# Design review: a minibinder for a bacterial DNA-binding domain protein

The target was a bacterial methylated-DNA-[protein]-cysteine S-methyltransferase DNA binding domain-containing protein.

Target sequence: MPYDPERHGPRRIVGPDFHARVYAVVVTVPAGQVTTYGDVAAHLGSRQVARHVGFALAALDPGQGTVPWHRVVNSRGQISPRRFDDAPSEQRRRLVDEGVAVAVDGQVERFDSIRHVF

Starting binder: QEFSSSETEEIRRIIYPLLRALLALEERQGGDPPESVDRLFDAALAAAHAIANGSFNRRAAEELISIIEEAEEDPVWGRIAREFADRLRRLLSR

Backbone model:
Amino acid sequence: MPYDPERHGPRRIVGPDFHARVYAVVVTVPAGQVTTYGDVAAHLGSRQVARHVGFALAALDPGQGTVPWHRVVNSRGQISPRRFDDAPSEQRRRLVDEGVAVAVDGQVERFDSIRHVF
Amino acid sequence: QEFSSSETEEIRRIIYPLLRALLALEERQGGDPPESVDRLFDAALAAAHAIANGSFNRRAAEELISIIEEAEEDPVWGRIAREFADRLRRLLSR
């Protein structure tokens, strides 16, 4: 495997406190804005750990109800896919409650306009 | 076709370790996984979110198993895929 500074270089991005660092970043995203798994990962050091960000958010304990996981969408501005159905997405409901319009196919409307800048 | 709270917790105890194992192996491999494994990552993450939202059901579990099965023959990823497919199949057969 060729040398890759982001994997073999200085500080390891994914470490014991990675989930807590994800939560700390996500809590800074205000209501009415969204971010992406990749933007959070980039803020933490590399877009290559975007899947780790996704898992951290899926692994939230019930007592961490203040982390606004619903504001995190994919790079195209889409909420989690309806692959496994569809009770109306809790993510969609929370976004709509904050004034974020989400199309029936899961696309966040005006995504580029409301995409949070870290 | 919804799972009980007890069944949902059993499923979570399969899906979260699956994701953890996939992520750990991806880190060791250092490269892009095969397409079947990419689909498995995407499906497992979607399942974890659906479990967290209370919307994961038997149909979703059956779909997830079929996606896992596409990766079972992979020489690198197949052991993880087979182990977790077996766990899910056993749960669904009850």

All structures and effects on binding were computed, not measured.

## Around the target's Phe84 loop

Round 1 combined F41H, A60N, E63K and L64Y in the binder. Phe41 had touched the target's Arg51, the others lay by its Phe84, and Glu63 also paired with its Arg83. Predicted affinity was lower, and no reliable pose emerged. Charge reversal beside Arg83 may have contributed. The starting design remained the template for further mutations.

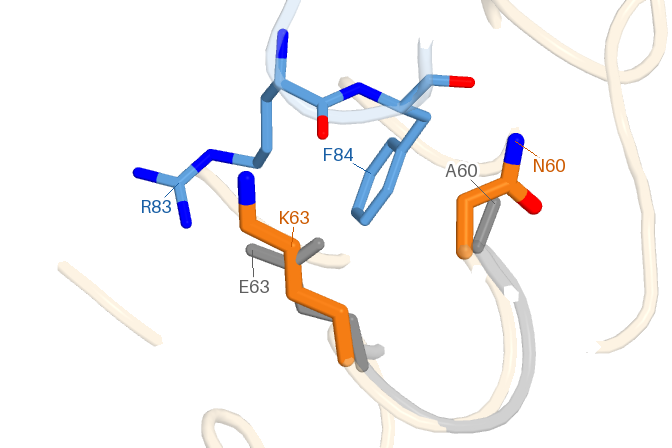
E63K and A60N overlaid on the earlier pose near Arg83 and Phe84, with old side chains gray, new ones orange and target residues blue. These views use one predicted model apiece and draw its polar contacts as dashes; the text counts only contacts that most of the models share.

Round 2 introduced H49R and S55R, where histidine had rested on the target's Ala58 and serine had grazed its Phe84. The variant was predicted to bind far more tightly and became the template. Arg49 kept Ala58, reached the target's Ala87 and formed a salt bridge with its Asp85, which Arg55 also touched. Long, positive side chains probably suited this acidic loop.

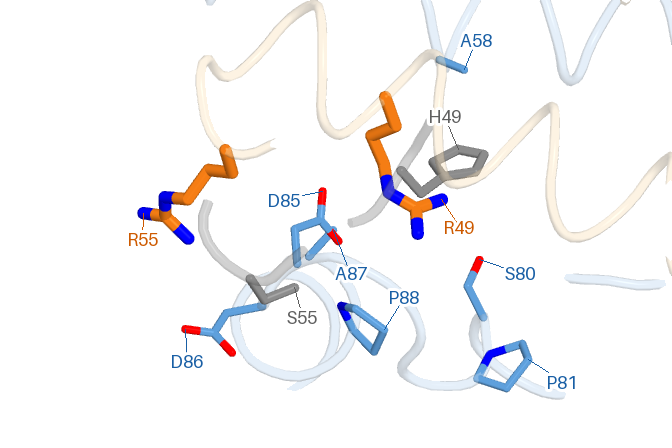
H49R and S55R with the target's Ala58, Asp85 and Ala87.

Round 3 made Y16L, R20K, P33M and A46D. Tyr16 and Arg20 had touched the target's Phe55, Pro33 had skimmed its Arg51, and Ala46 had met its Arg83 and Phe84. Predicted affinity was higher, so all four were carried forward. Asp46 hydrogen-bonded to the target's Ser80 and paired with Arg83, Met33 packed against Arg51, and the binder's Arg12 engaged the target's Asp61 and nearby backbone. These additions plausibly shared the credit.

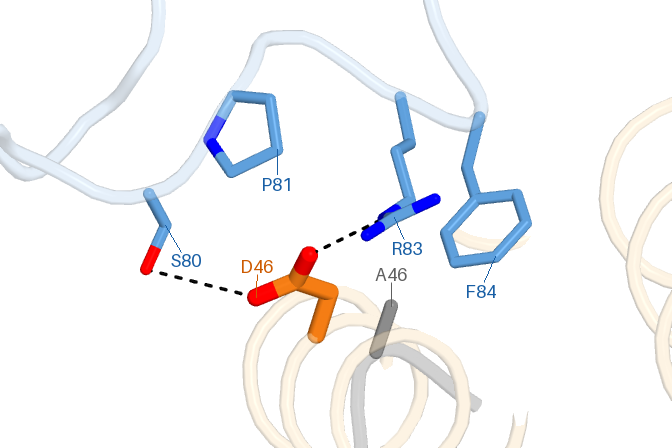
A46D beside the target's Ser80, Arg83 and Phe84.

Round 4 paired D42A, at the fringe of the target's Arg83, with L64F, against its Phe84. The pair was predicted to be harmless but no help, and was not kept. Ala42 made no lasting contact and Phe64 still met Phe84, suggesting tolerant edge positions.

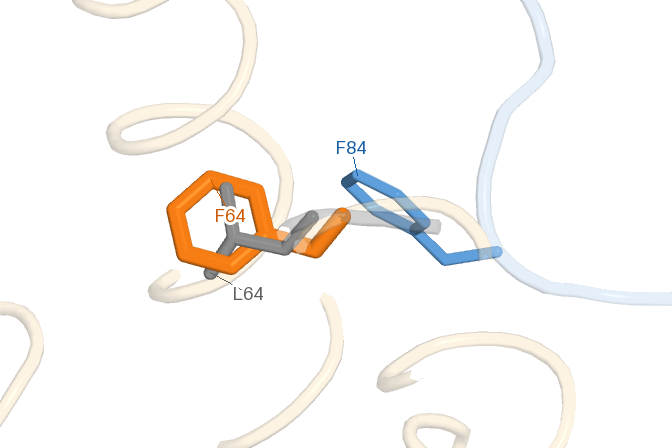
L64F beside the target's Phe84.

## The target's Arg51–Ala59 helix and its surroundings

Round 5 tried L19I, L23R, A47I and N53T. Both leucines had lain on the target's Phe55, with Leu23 also meeting its Arg51 and His52; Ala47 had touched its Phe84 and Asn53 its Glu90. The result was far less likely to bind, by the model, and could not be placed confidently. Arginine beside Arg51 or extra bulk against Phe84 could have been responsible.

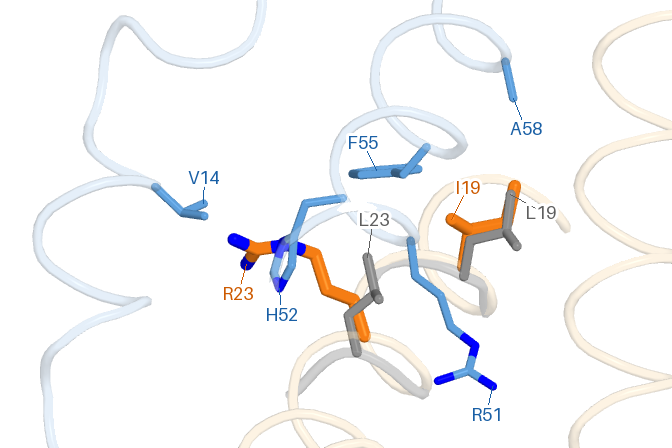
L23R and L19I overlaid on the earlier pose near the target's Arg51, His52 and Phe55.

Round 6 brought K20R, A48E, R55V and F56L. Lys20, Ala48 and Phe56 had touched the target's Phe55, Ala58 and Phe84, respectively, while Arg55 now bonded to its Glu90 and Pro88 backbone. The set was predicted to weaken binding greatly. Val55 merely touched the target's Asp85, and the other three kept their partners. Lost polar bonds and a charge pressed against nonpolar Ala58 were likely costs.

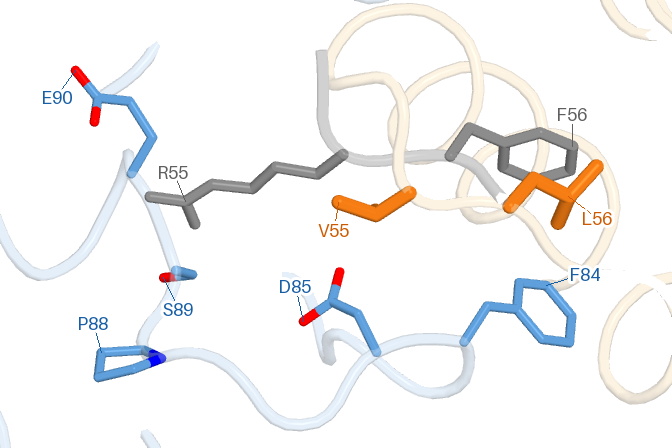
R55V and F56L near the target's Phe84, Asp85, Pro88 and Glu90.

In round 7, L23I altered the leucine on the target's Arg51, His52 and Phe55, and R49E replaced an arginine now meeting its Trp69 and Ser80. G31T lay near its Arg51 and L64I against its Phe84. Predicted affinity was far lower, with no dependable pose. Reversed charge at 49 or altered branching at 23 may have spoiled the fit.

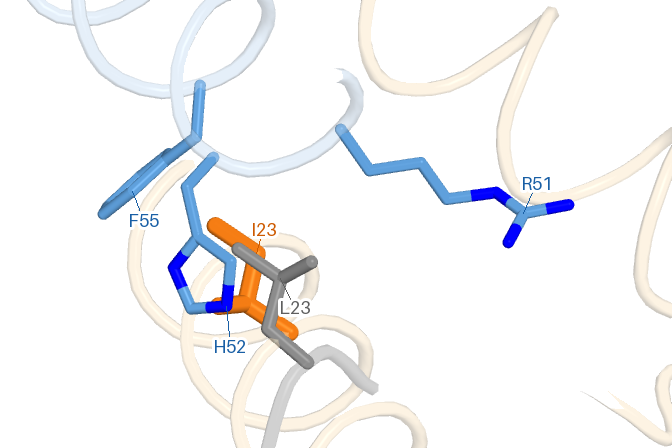
L23I overlaid on the earlier pose by the target's Arg51, His52 and Phe55.

Round 8 combined R12K, L19Q and D42S. Arg12 had bonded to the target's Asp61 and the backbone of its Ala59 and Leu60, Leu19 had covered its Phe55, and Asp42 had brushed its Arg83. This was predicted to be very harmful, and the placement was uncertain. Lysine cannot reproduce arginine's spread of hydrogen bonds, and glutamine probably suited the aromatic ring poorly.

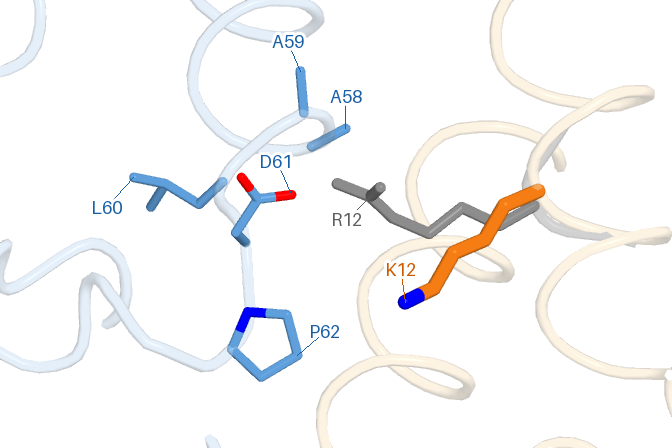
R12K overlaid on the earlier pose near the target's Ala59, Leu60 and Asp61.

Round 9 made L16K and D46I. Leu16 had packed on the target's Phe55 and Ala59, and Asp46 had bonded to its Ser80 and Arg83. The variant was predicted to bind more weakly. Ile46 offered only packing, Lys16 lost Ala59, and the binder's Arg12 lost its bonds. The missing polar contacts probably mattered.

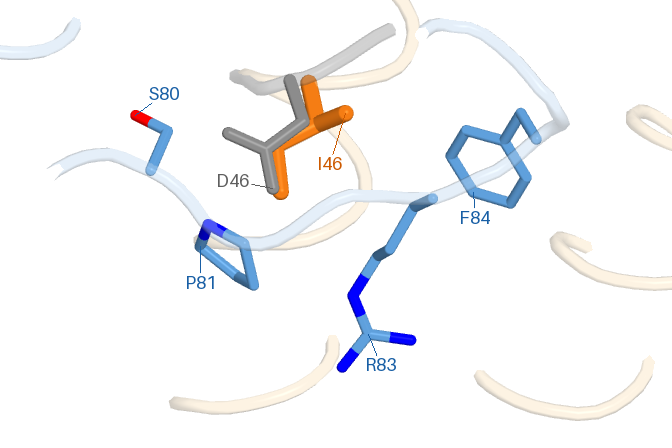
D46I among the target's Ser80, Pro81, Arg83 and Phe84.

## Between the target's Tyr37, Ala58 and Trp69

Round 10 tested A43K, L45Y, R49Q and E63M, whose original residues had touched the target's Arg83, Gly54, Trp69 and Phe84, respectively. This design was far less likely to bind, by the model. Without a trustworthy pose the cause stayed open, though lysine beside Arg83 risked repulsion.

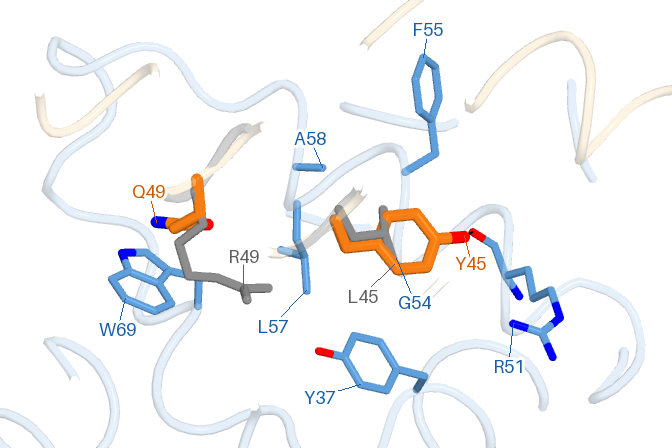
L45Y and R49Q near the target's Tyr37, Gly54 and Trp69.

Round 11 applied D38E and F41W, both at the target's Arg51, with R49K at its Trp69 and Ser80, and I67F at the edge of its Arg83. Predicted affinity was about the same, and the template stayed. The pose shifted: Lys49 hydrogen-bonded to the target's Tyr37 and Phe67 packed on its Pro81 and Arg83, but the binder's Asp46 lost its salt bridge. Gains and losses apparently cancelled.

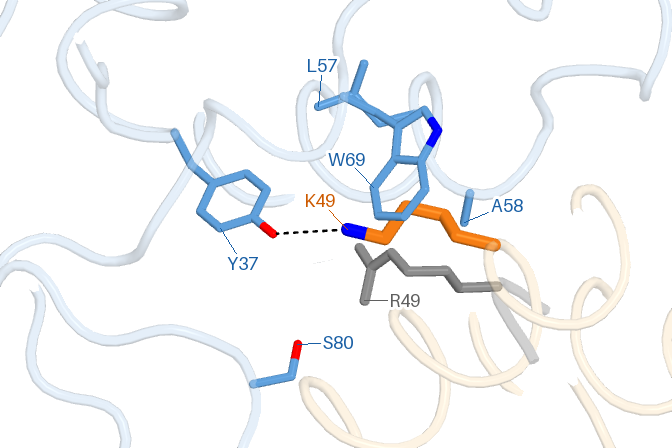
R49K with the target's Tyr37, Leu57 and Trp69.

Round 12 replaced three leucines through L19M, L45R and L64F; they had rested on the target's Phe55, Gly54 and Phe84, respectively. The combination was predicted to strengthen binding and became the template. Met19 and Arg45 both reached the target's Ala58, Arg45 hydrogen-bonded to its Tyr37, and the binder's Asp46 switched to the target's Arg82. Phe64 made no lasting contact, so the longer side chains at 19 and 45 seemed the likelier contributors.

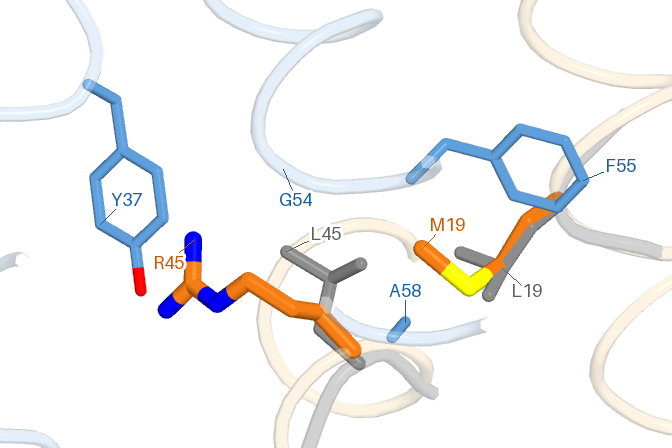
L45R and L19M against the target's Tyr37, Gly54, Phe55 and Ala58.

## Across the target's Phe55 face and its flanks

Round 13 paired L23F, on the target's Arg51, His52 and Phe55, with E27Q, on its Arg11. The variant was predicted to bind far more weakly. Both kept their partners, but the binder's Leu16 and Met19 lost the target's Ala58, and Leu16 also left Phe55. The larger ring may have levered the first helix away, and removing a negative charge near Arg11 may have added to the cost.

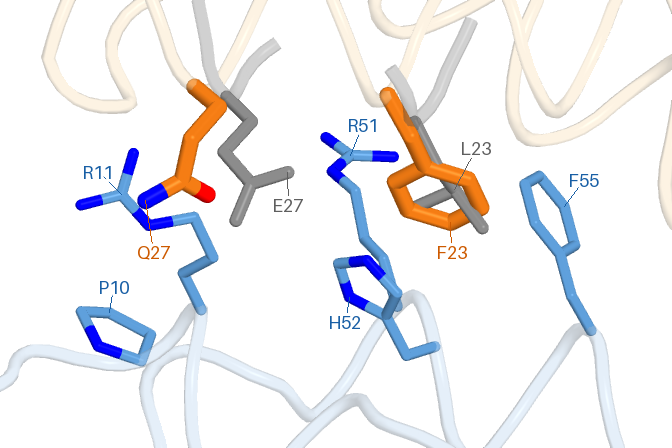
L23F and E27Q by the target's Arg11, Arg51, His52 and Phe55.

Round 14 made F41E and R49Y, where phenylalanine had packed on the target's Arg51 and arginine on its Ala58 and Trp69. Predicted affinity was much lower. Glu41 formed a salt bridge with Arg51 and Tyr49 added the target's Leu57 and Arg82, yet the binder's Leu16 and Met19 again lost Ala58. The new contacts apparently could not offset disturbed packing.

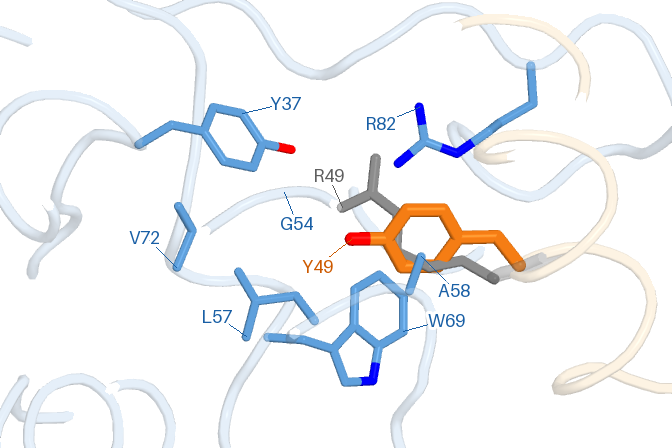
R49Y among the target's Leu57, Ala58, Trp69 and Arg82.

Round 15 combined L23P, at the target's Phe55 patch, with D46I, at the aspartate bonded to its Ser80 and Arg82. The pair was predicted to be very harmful, leaving no credible pose. Proline probably disrupted the first helix, while isoleucine could make neither polar bond.

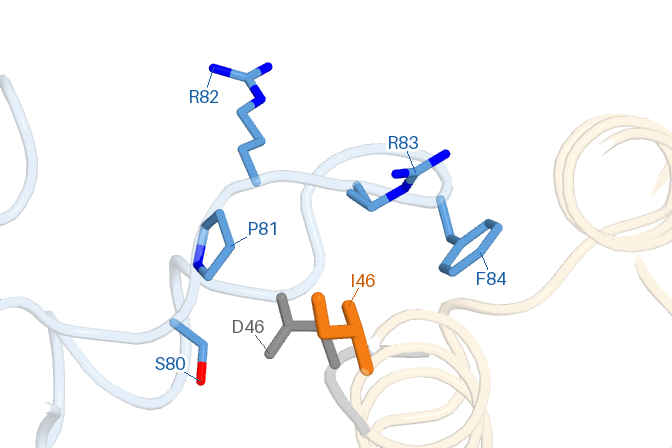
D46I near the target's Ser80, Arg82 and Phe84.

Round 16 tried L16A, E27A and D38E. Leu16 had covered the target's Phe55, Ala58 and Ala59, Glu27 had touched its Arg11, and Asp38 had paired with its Arg51. The design was less likely to bind, by the model. The pose moved, neither alanine held a contact, and Glu38 only grazed Arg51. The binder's Arg12 also lost the target's Asp61, suggesting that Leu16 helped seat its helix.

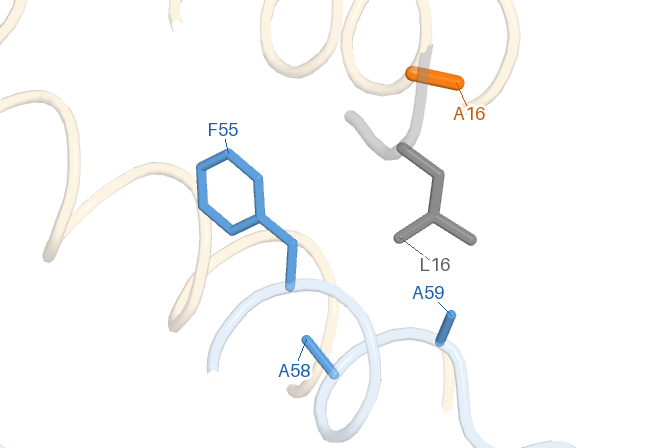
L16A opposite the target's Phe55, Ala58 and Ala59.

## The target's Tyr37 and neighbouring sites

Round 17 introduced R45F, A52E, R55S and N57D. Arg45 had hydrogen-bonded to the target's Tyr37, and Arg55 to its Pro88 backbone while pairing with its Asp85; Ala52 and Asn57 had been peripheral. These mutations were predicted to weaken binding. Phe45 packed more widely, but both arginines' bonds disappeared, which probably outweighed that gain.

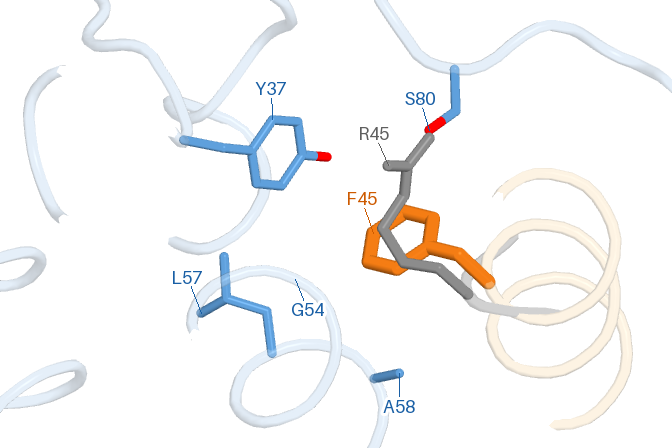
R45F with the target's Tyr37, Gly54, Leu57, Ala58 and Ser80.

Round 18 made E27F at the target's Arg11, R45L at its Tyr37, Gly54 and Ala58, and A48V at its Ala58. Predicted affinity was lower. Phe27 spread onto the target's Pro10, Val14 and His52, and Val48 kept its contact, but Leu45 retained only Ala58. Losing Tyr37 was a plausible cost.

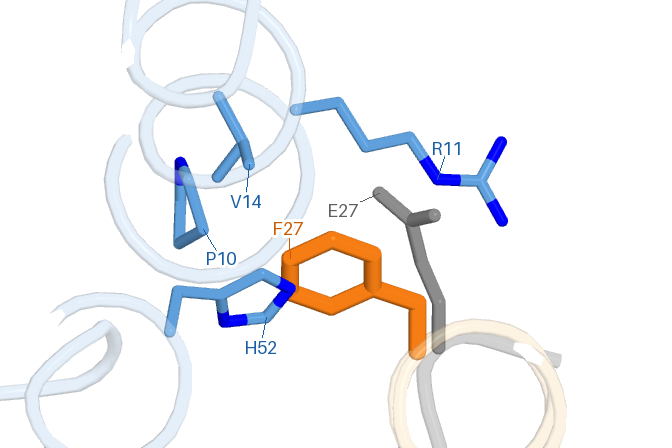
E27F against the target's Pro10, Arg11, Val14 and His52.

Round 19 tested L16Q, R39V, R45H and D46N. Leu16 had lain on the target's Phe55, Ala58 and Ala59, Arg45 had bonded to its Tyr37, Asp46 to its Ser80 and Arg82, and Arg39 had skimmed Arg82. The variant was predicted to bind much more weakly. His45 and Asn46 preserved the hydrogen bonds, but the salt bridge vanished and Gln16 touched only Ala59. Hydrogen bonds alone seemingly could not replace charge and nonpolar cover.

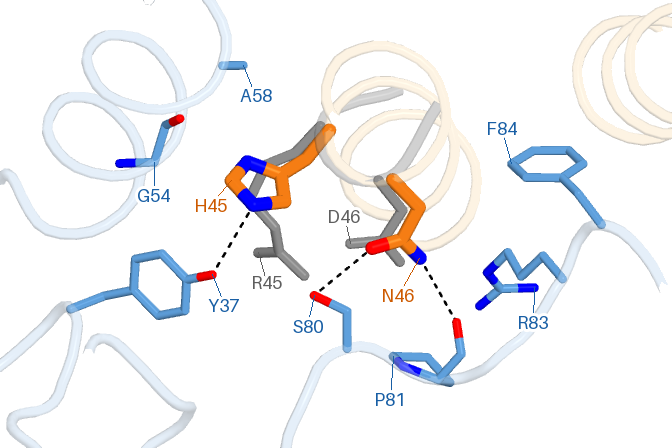
R45H and D46N near the target's Tyr37, Gly54, Ser80 and Phe84.

## What the target wants from a binder

The best design was the round 12 template, carrying the mutations of rounds 2, 3 and 12. It had a confidently modelled interface and was predicted to bind far more tightly than the start.

Final binder: QEFSSSETEEIRRIILPLMKALLALEERQGGDMPESVDRLFDAARDAARAIANGRFNRRAAEEFISIIEEAEEDPVWGRIAREFADRLRRLLSR

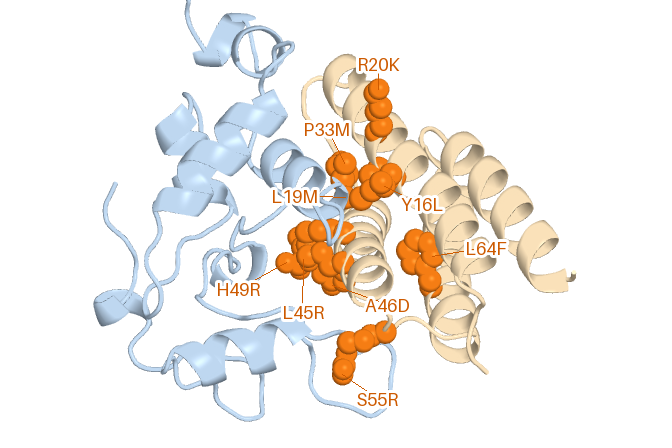
The final complex, with the target pale blue, the binder pale orange and side chains changed from the start as orange spheres.

Every round changed several residues, so individual preferences remained inferences. The predictions favored nonpolar, non-aromatic side chains over the target's Phe55 and Ala58, supplied by the binder's Leu16, Met19 and Leu23. The binder's Phe41 and Met33 packed on the target's Arg51, with Glu26 and Asp38 supplying opposite charge. Small alanines at binder positions 47, 50 and 60, together with Phe56, accommodated the target's Phe84.

Around these patches, the predictions favored Arg12 for the target's Asp61 and adjacent backbone, Arg45 for its Tyr37, Asp46 for its Ser80 and Arg82 or Arg83, and Arg55 for its acidic loop. Binder position 49, by the target's Trp69, suited a long positive side chain, while position 64 appeared tolerant.

The predictions argued against polar residues at binder positions 16 and 19, shrinking Leu16, replacing Leu23, removing the charge at 46, 49 or 55, and trading polar bonds for extra hydrophobic contact.